The target is CpdA from Thermaceae, a phosphodiesterase that hydrolyzes 3',5'-cyclic AMP.

Target sequence: MLAAYRFGISRYQRPLQGLTRPLRVAQLSDLHLGFWIQKGSLEAWIRATNAEAPELVVITGDLTDSSRPHQVLPALPVLGQLLAPLGVWAVWGNHDYRFNGYRIKERVEGVPPPRTFLSAFDPPQKVPMYPPEALAARLQEVGVEVLRNRGVSLREDLFLAGVDDLWHGEPDVVAAFRGAPPQSARLLLAHNPDYLYQVAQAAQRPSFTLCGHTHGGQIVLGGYGPVFTSSQYGQKFAQGFVEDPVPAFVSRGLGVSSAPLRYRCDAELVIFEFVPL

The starting design, a 63-residue minibinder: MLKSWDIMSKLFLEYDEDGRLIEELYIEYDKNGRVLFERLTRFDENGKIASRAEIFYDGVEEN

In silico complex, binder last:
Amino acid sequence: MLAAYRFGISRYQRPLQGLTRPLRVAQLSDLHLGFWIQKGSLEAWIRATNAEAPELVVITGDLTDSSRPHQVLPALPVLGQLLAPLGVWAVWGNHDYRFNGYRIKERVEGVPPPRTFLSAFDPPQKVPMYPPEALAARLQEVGVEVLRNRGVSLREDLFLAGVDDLWHGEPDVVAAFRGAPPQSARLLLAHNPDYLYQVAQAAQRPSFTLCGHTHGGQIVLGGYGPVFTSSQYGQKFAQGFVEDPVPAFVSRGLGVSSAPLRYRCDAELVIFEFVPL
Amino acid sequence: MLKSWDIMSKLFLEYDEDGRLIEELYIEYDKNGRVLFERLTRFDENGKIASRAEIFYDGVEEN
């Protein structure tokens, strides 16, 4: 069975330009609620998150991993147990777009249509889809707000923004930071770290970006490193802190991951103690 | 130039199939990212500590 019963909590301290006082953020990512990951695992992750008493909880995409809503919907109310005074905010990942089947906007020339039953075997590719509005409505009912190329001022010194998924949506970092006060810390959520190269081209860069998607990529044999990351940039965005092209962190996520040893847990809950410069 | 972040701690949690916490590994780091302290705790079926082992490391800093 899945090793979702084993996960780690990593706590980091990092300066965040624009803050005037400390901020504790919990990052969950890549929950992949569905056939393998059900509400029991989610309850354990939420209990651990709440024990850290974060001010803000963010979920960096792939909350779901099923095209069959009945495999996901019973677990969603459990997300309402997350406790964060500044709220619980999410962005879409590519699996969330597949929540209720493949709702393709336009066929891509030369790309076979994905099959719902065998979607885990399809190659990663950009296929524009209609966003999962029904899933967004269900998440809102339990207190989870999804950001799609928009942001919100959460404190006088903090603007939180989220971009759409790179594969199935249309991410727009410029739109995401529209209205951000110039002196505020600008925290960006972007599920797919391949988008960081476009973030780097924006005139107004975030103070820091939180990503997921890659799952750490990885069984490490002989110290070779991650084999498949679902990234166009190989192992660069496999996990952890990234400085190029812009400062970011890539979570290994909580769902799907199996660690071969009890000390090396691929599943990860991350706590950031952000501090002023 | 100093790195822009510090690892403070890691906590690894393991649950049984009934959702009971059975093992906890806490790791604390110094400012250089070296392991300062480890604590492995195992719990019985009633949630009480069944065993605990601690390792302290020499965290001498050099500049």

The site follows the target's N-terminal strand from Ala4 to Pro15, with a nearby helix and loops joining in. The binder lays its first strand alongside, pairing through backbone hydrogen bonds. Every structure and outcome here is predicted, and none is measured. Each step makes one or more swaps in the best binder so far, called the reference.

Q: K10D + R42E binds about as well as the starting design. True or false?

A: False; predicted binding is far worse. Binder Lys10 rests against target Ser10, while binder Arg42, on the third strand, has no stable contact with the target. With both turned from positive to negative, the binder cannot be placed reliably, so contacts cannot tell us which swap matters. The start remains the reference.

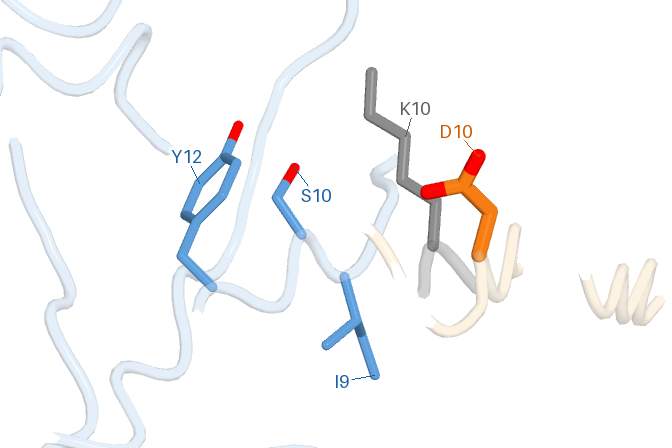
K10D near target Ile9, Ser10 and Tyr12, with the old side chain gray, the new one orange and target residues blue. In every panel, a dashed line is a polar contact in that particular model; the description keeps to bonds found in a majority of the models.

Q: Would M8Q make a stronger or weaker binder?

A: Much weaker, by prediction, and the swap is dropped. Binder Met8 pairs its backbone with target Arg11 and nestles among Arg11, Tyr12, Gln13 and Glu273. Glutamine is similar in length but polar, and it leaves no dependable binding arrangement. Polar as these target residues are, their carbon-rich parts seem to want a hydrophobic partner.

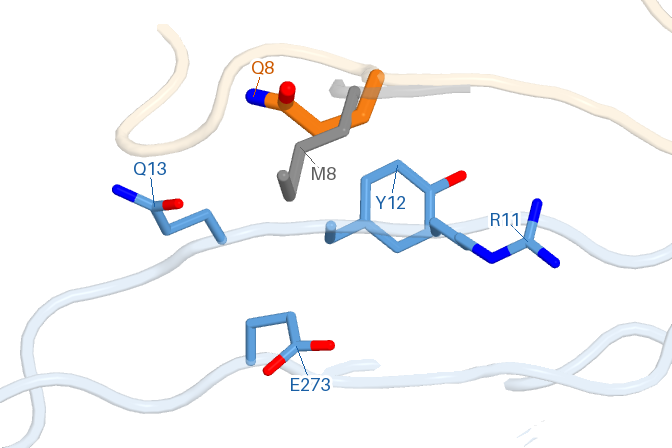
M8Q beside target Arg11, Tyr12, Gln13 and Glu273.

Q: What's M8I likely to do to binding?

A: It is predicted to enhance it. Binder Ile8 keeps the same backbone bond and the same four target neighbors, so the contacts alone don't explain the gain. Isoleucine is hydrophobic, less flexible than methionine and well suited to strands, which may steady the pairing. This becomes the reference.

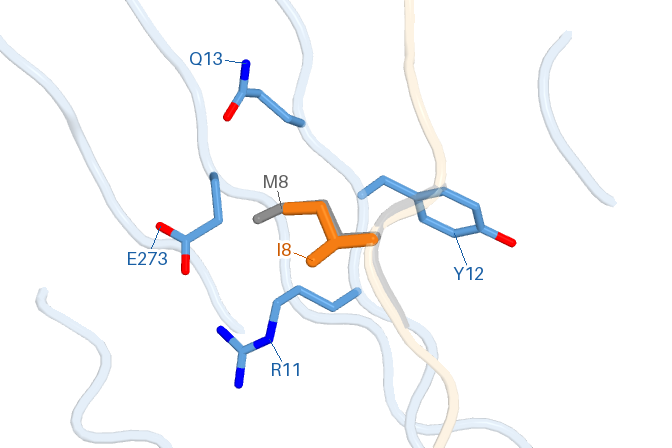
M8I beside target Arg11, Tyr12, Gln13 and Glu273.

Q: K10Q + G19F and the reference bind about equally. True or false?

A: False; the variant is predicted to bind better. Binder Gln10 still lies against target Ser10 and adds a hydrogen bond to it. In a binder loop, Gly19 only grazes target Arg47, whereas Phe19 sets a ring against target Tyr5 and the helix residues Gly40 and Ser41. Either swap could be responsible, and both carry forward.

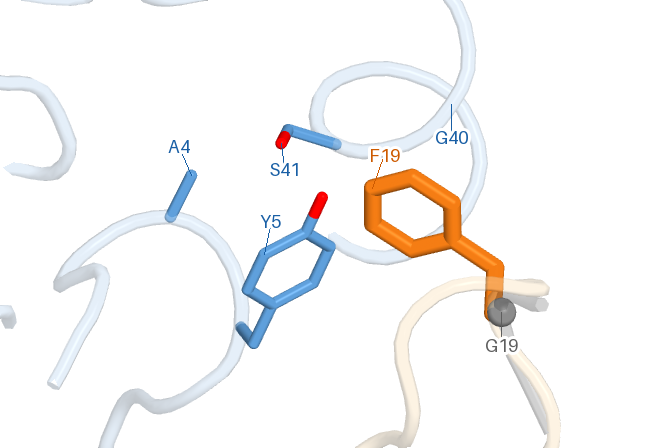
G19F with target Ala4, Tyr5, Gly40 and Ser41.

Q: With F12N, would you call the result stronger or weaker?

A: Neither; modelled binding is comparable. Binder Phe12 covers target Gly8, while Asn12 only brushes Phe7 and Gly8, and binder Glu14 loses touch with target Arg6. The ring apparently adds little here. The reference keeps Phe12.

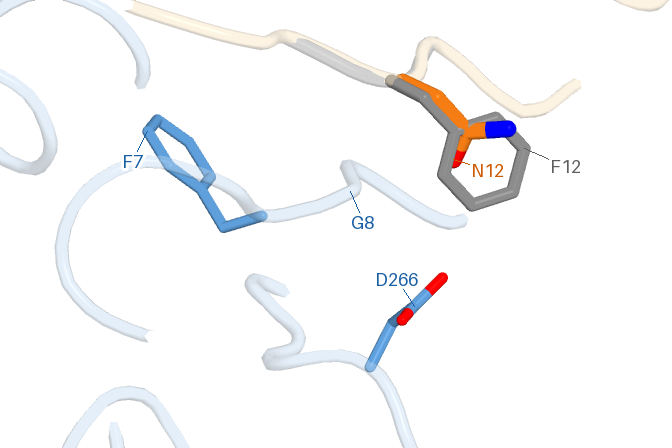
F12N near target Phe7, Gly8 and Asp266.

Q: What should we expect from D6S + E14D?

A: Better predicted binding. Binder Ser6 retains the backbone bond that Asp6 makes with target Gln13. Binder Glu14 leans on target Arg6, but the shorter Asp14 also forms a salt bridge with it and touches target Ala3, as binder Ile22 now does too. The charge pairing is a plausible cause, though neither swap is tested alone. Both join the reference.

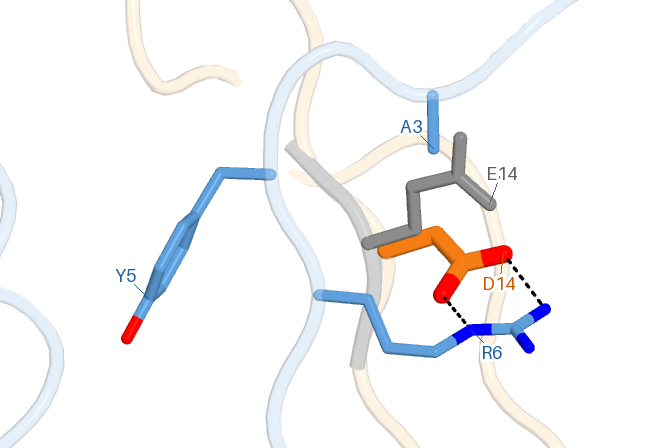
E14D with target Ala3, Tyr5 and Arg6.

Q: F12W + L13V leaves binding about where it is. True or false?

A: False; computed binding is far worse, and neither swap stays. Binder Trp12 reaches beyond target Gly8 to Phe7 and Asp266, while the smaller Val13 keeps leucine's backbone bond and contact with target Phe7. Further along, binder Asp14 loses target Ala3, and binder Tyr15 loses its backbone bond to target Ala4 and its packing against Tyr5. The changed bulk may shift this end of the strand.

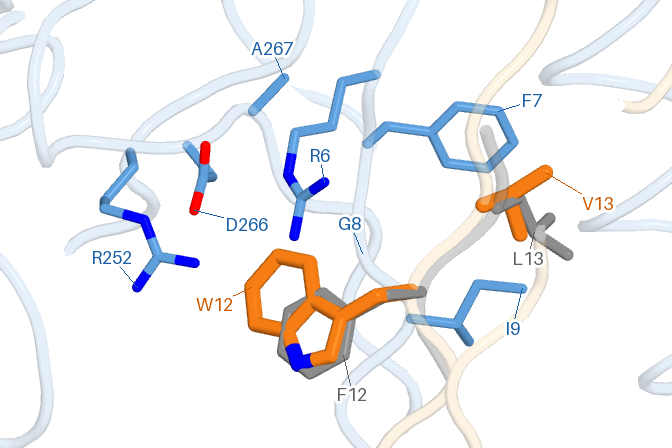
F12W + L13V among target Arg6, Phe7, Gly8, Ile9 and Asp266.

Q: Does L11T give a stronger or weaker binder?

A: Stronger, by prediction. Like leucine, binder Thr11 pairs with and lies against target Ile9, but it also hydrogen bonds to target Arg11. Binder Ser9 gains a bond to that arginine too, and binder Ile22 reaches target Met1. Threonine probably suits this spot by combining a strand-friendly shape with a hydroxyl. The reference takes it on.

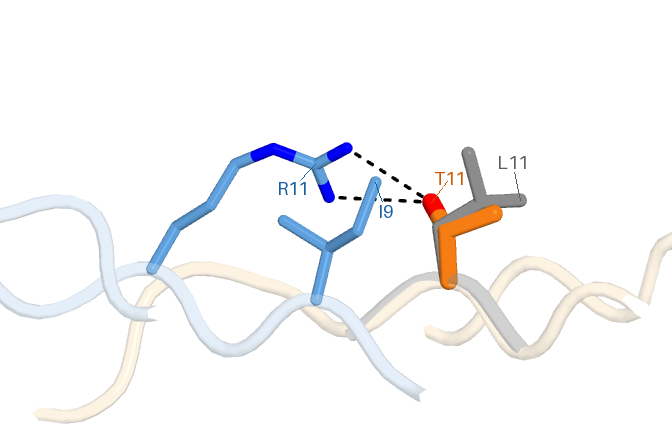
L11T beside target Ile9 and Arg11.

Q: How is Q10L + E17K likely to affect binding?

A: It is expected to diminish it, so the reference stands. Binder Leu10 still touches target Ser10 but lacks glutamine's hydrogen bond. The charge reversal at binder loop position 17 trades a faint contact with target Ala4 for one with Tyr5. Binder Phe12 and Asp14 also lose their packing against target Gly8 and Ala3, and Tyr15 its bond to target Ala4, suggesting a looser strand.

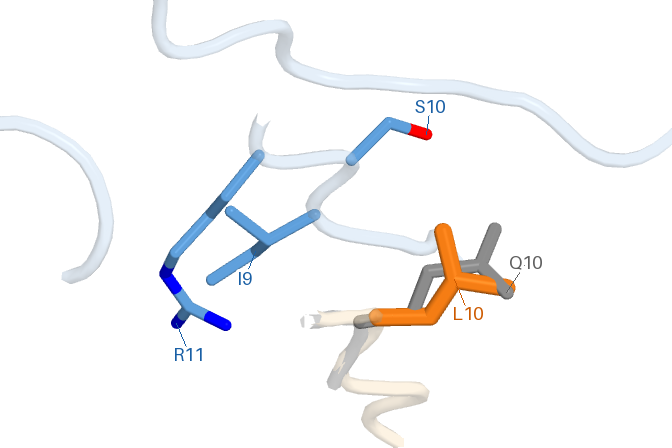
Q10L with target Ile9, Ser10 and Arg11.

Q: W5F + I8N roughly matches the reference. True or false?

A: False; predicted binding falls sharply, and the pair is discarded. In the binder's opening loop, Trp5 sits against target Tyr12, Arg14 and Phe241; the smaller Phe5 gives up Tyr12 and picks up Glu243. Binder Asn8 keeps its backbone bond but none of isoleucine's packing, and binder Ser6 unpairs from target Gln13. This echoes M8Q, though the smaller ring may share the blame.

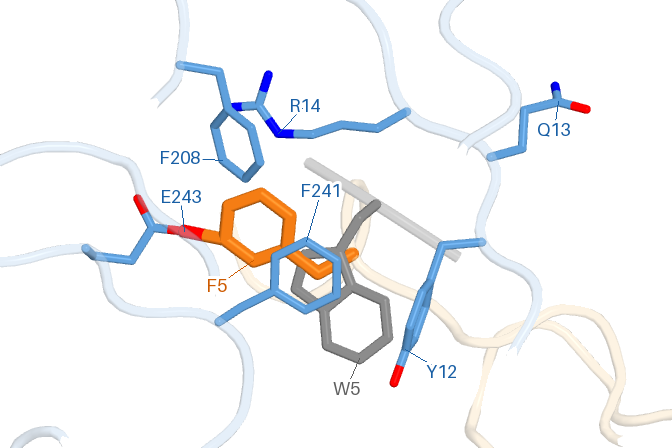
W5F near target Tyr12, Arg14, Phe241 and Glu243.

Q: If we make S9W + T11W, is the binder stronger or weaker?

A: Far weaker in the model. Both tryptophans keep their backbone bonds, and binder Trp9 gains contact with target Ile9, Arg11 and Glu52. However, both hydroxyl bonds to target Arg11 vanish, and binder Asp14 and Tyr15 lose contacts with target Ala3, Ala4 and Tyr5. Extra bulk seems a poor substitute for small polar groups, so Ser9 and Thr11 stay.

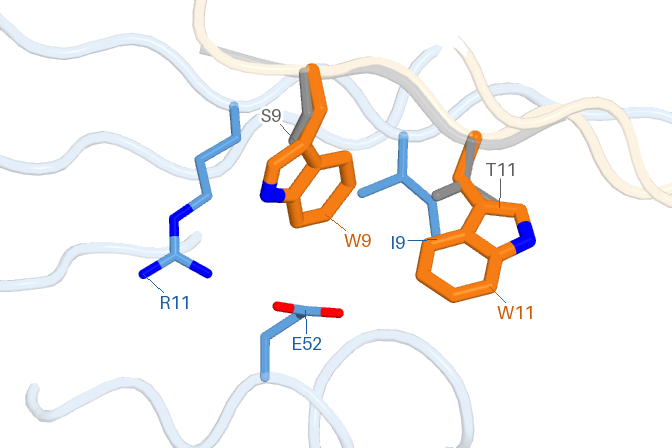
S9W + T11W with target Ile9, Arg11 and Glu52.

Q: What's E17Q + F19H likely to do?

A: Likely nothing; predicted binding is about the same. Binder Gln17 settles against target Ala4, which Glu17 only skims. Binder His19 keeps a ring against target Tyr5 and Gly40, losing Ser41 but hydrogen bonding to Tyr5. The gains and losses may cancel, and the reference is unchanged.

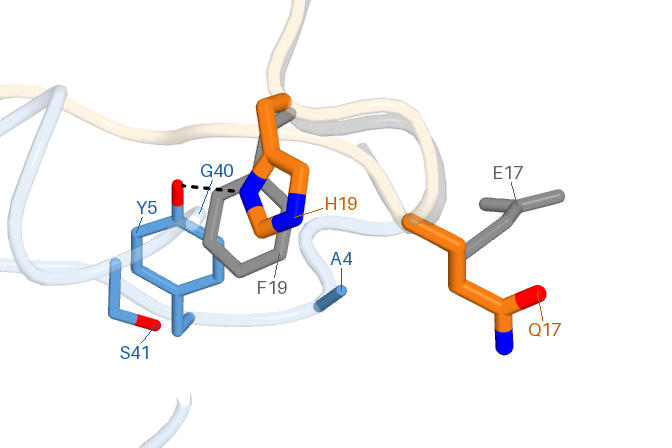
E17Q + F19H near target Ala4, Tyr5, Gly40 and Ser41.

Q: I8M + F19R binds on a par with the reference. True or false?

A: False; it is predicted to bind worse and is set aside. Binder Met8 has the same contacts as isoleucine, but restoring it undoes an earlier gain. Binder Arg19 still meets target Tyr5 and Gly40 and hydrogen bonds to Ser41, while contacts with target Met1, Ala3 and Ala4 slip elsewhere. Arginine's own effect cannot be separated out.

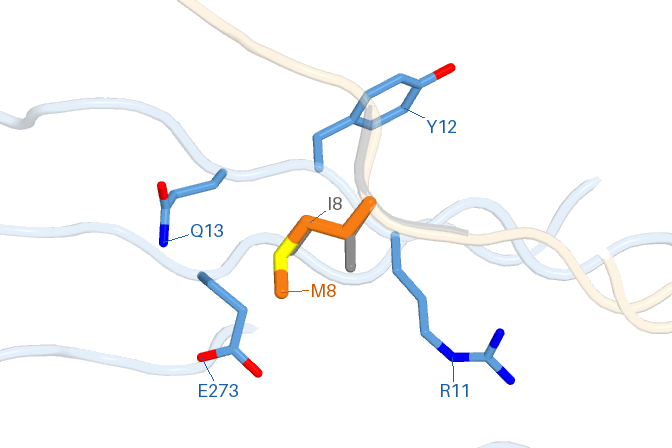
I8M beside target Arg11, Tyr12, Gln13 and Glu273.

Q: Would W5K + Q10A strengthen or weaken binding?

A: Weaken it greatly, the prediction says. Binder Lys5 finds no lasting contact where tryptophan spans target Tyr12, Arg14 and Phe241, perhaps because a flexible positive chain fits poorly beside arginine. Binder Ala10 loses the bond to target Ser10 and merely grazes Ile9 and Arg11, and binder Ile8 parts from target Glu273. Neither swap is kept.

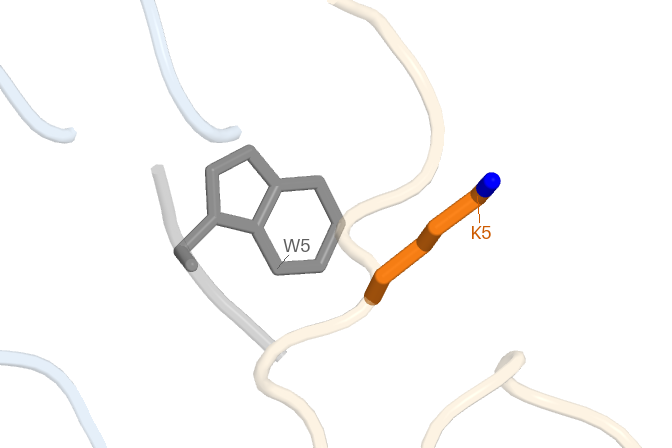
W5K with the old binder laid onto the new pose, and no target residue near enough to draw.

Q: What is Q10M + L13K likely to mean for binding?

A: A predicted decline, so the reference holds. Binder Met10 gives up the hydrogen bond to target Ser10 and only skims Ile9, Ser10 and Arg11. Binder Lys13 keeps leucine's contacts with target Phe7 and adds Ile9, but brings a charge to these hydrophobic neighbors. Either change could account for the loss.

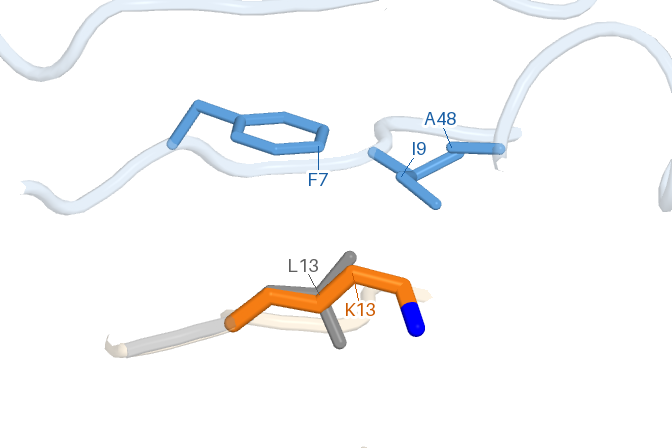
L13K near target Phe7, Ile9 and Ala48.

The best design overall carries D6S + M8I + K10Q + L11T + E14D + G19F. It is predicted to bind far better than the start, with a confidently modelled interface.

Final sequence: MLKSWSIISQTFLDYDEDFRLIEELYIEYDKNGRVLFERLTRFDENGKIASRAEIFYDGVEEN

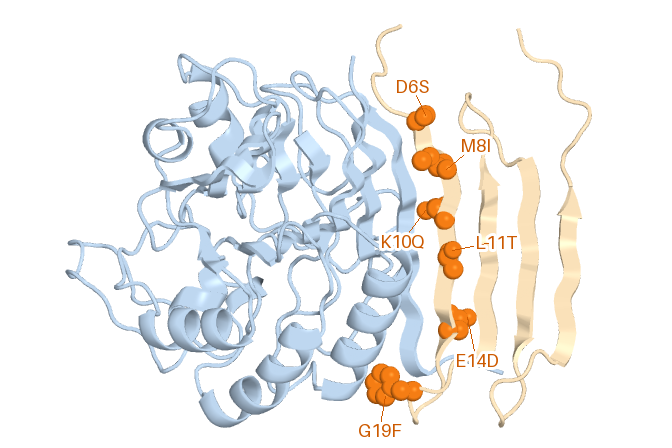
The final complex, with the target pale blue, the binder pale orange and side chains that differ from the start as orange spheres.

For this target, the predictions favor a binder strand paired backbone to backbone from position 6 to 15. Single swaps give the clearest lessons: a hydrophobic residue at 8, preferably isoleucine, and threonine at 11, which joins binder Ser9 in bonding to target Arg11. Paired swaps suggest glutamine at 10 for target Ser10 and aspartate at 14 for target Arg6. Binder aromatics cover the ends, with Trp5 at one and Tyr15 and Phe19 at the other. Histidine appears tolerated at 19, as is asparagine at 12.

The predictions argue most directly against a polar residue at binder position 8. On the less certain evidence of paired swaps, they also discourage replacing Trp5 or Leu13, putting acidic or nonpolar residues at 10, and crowding positions 9, 11 or 12 with tryptophan.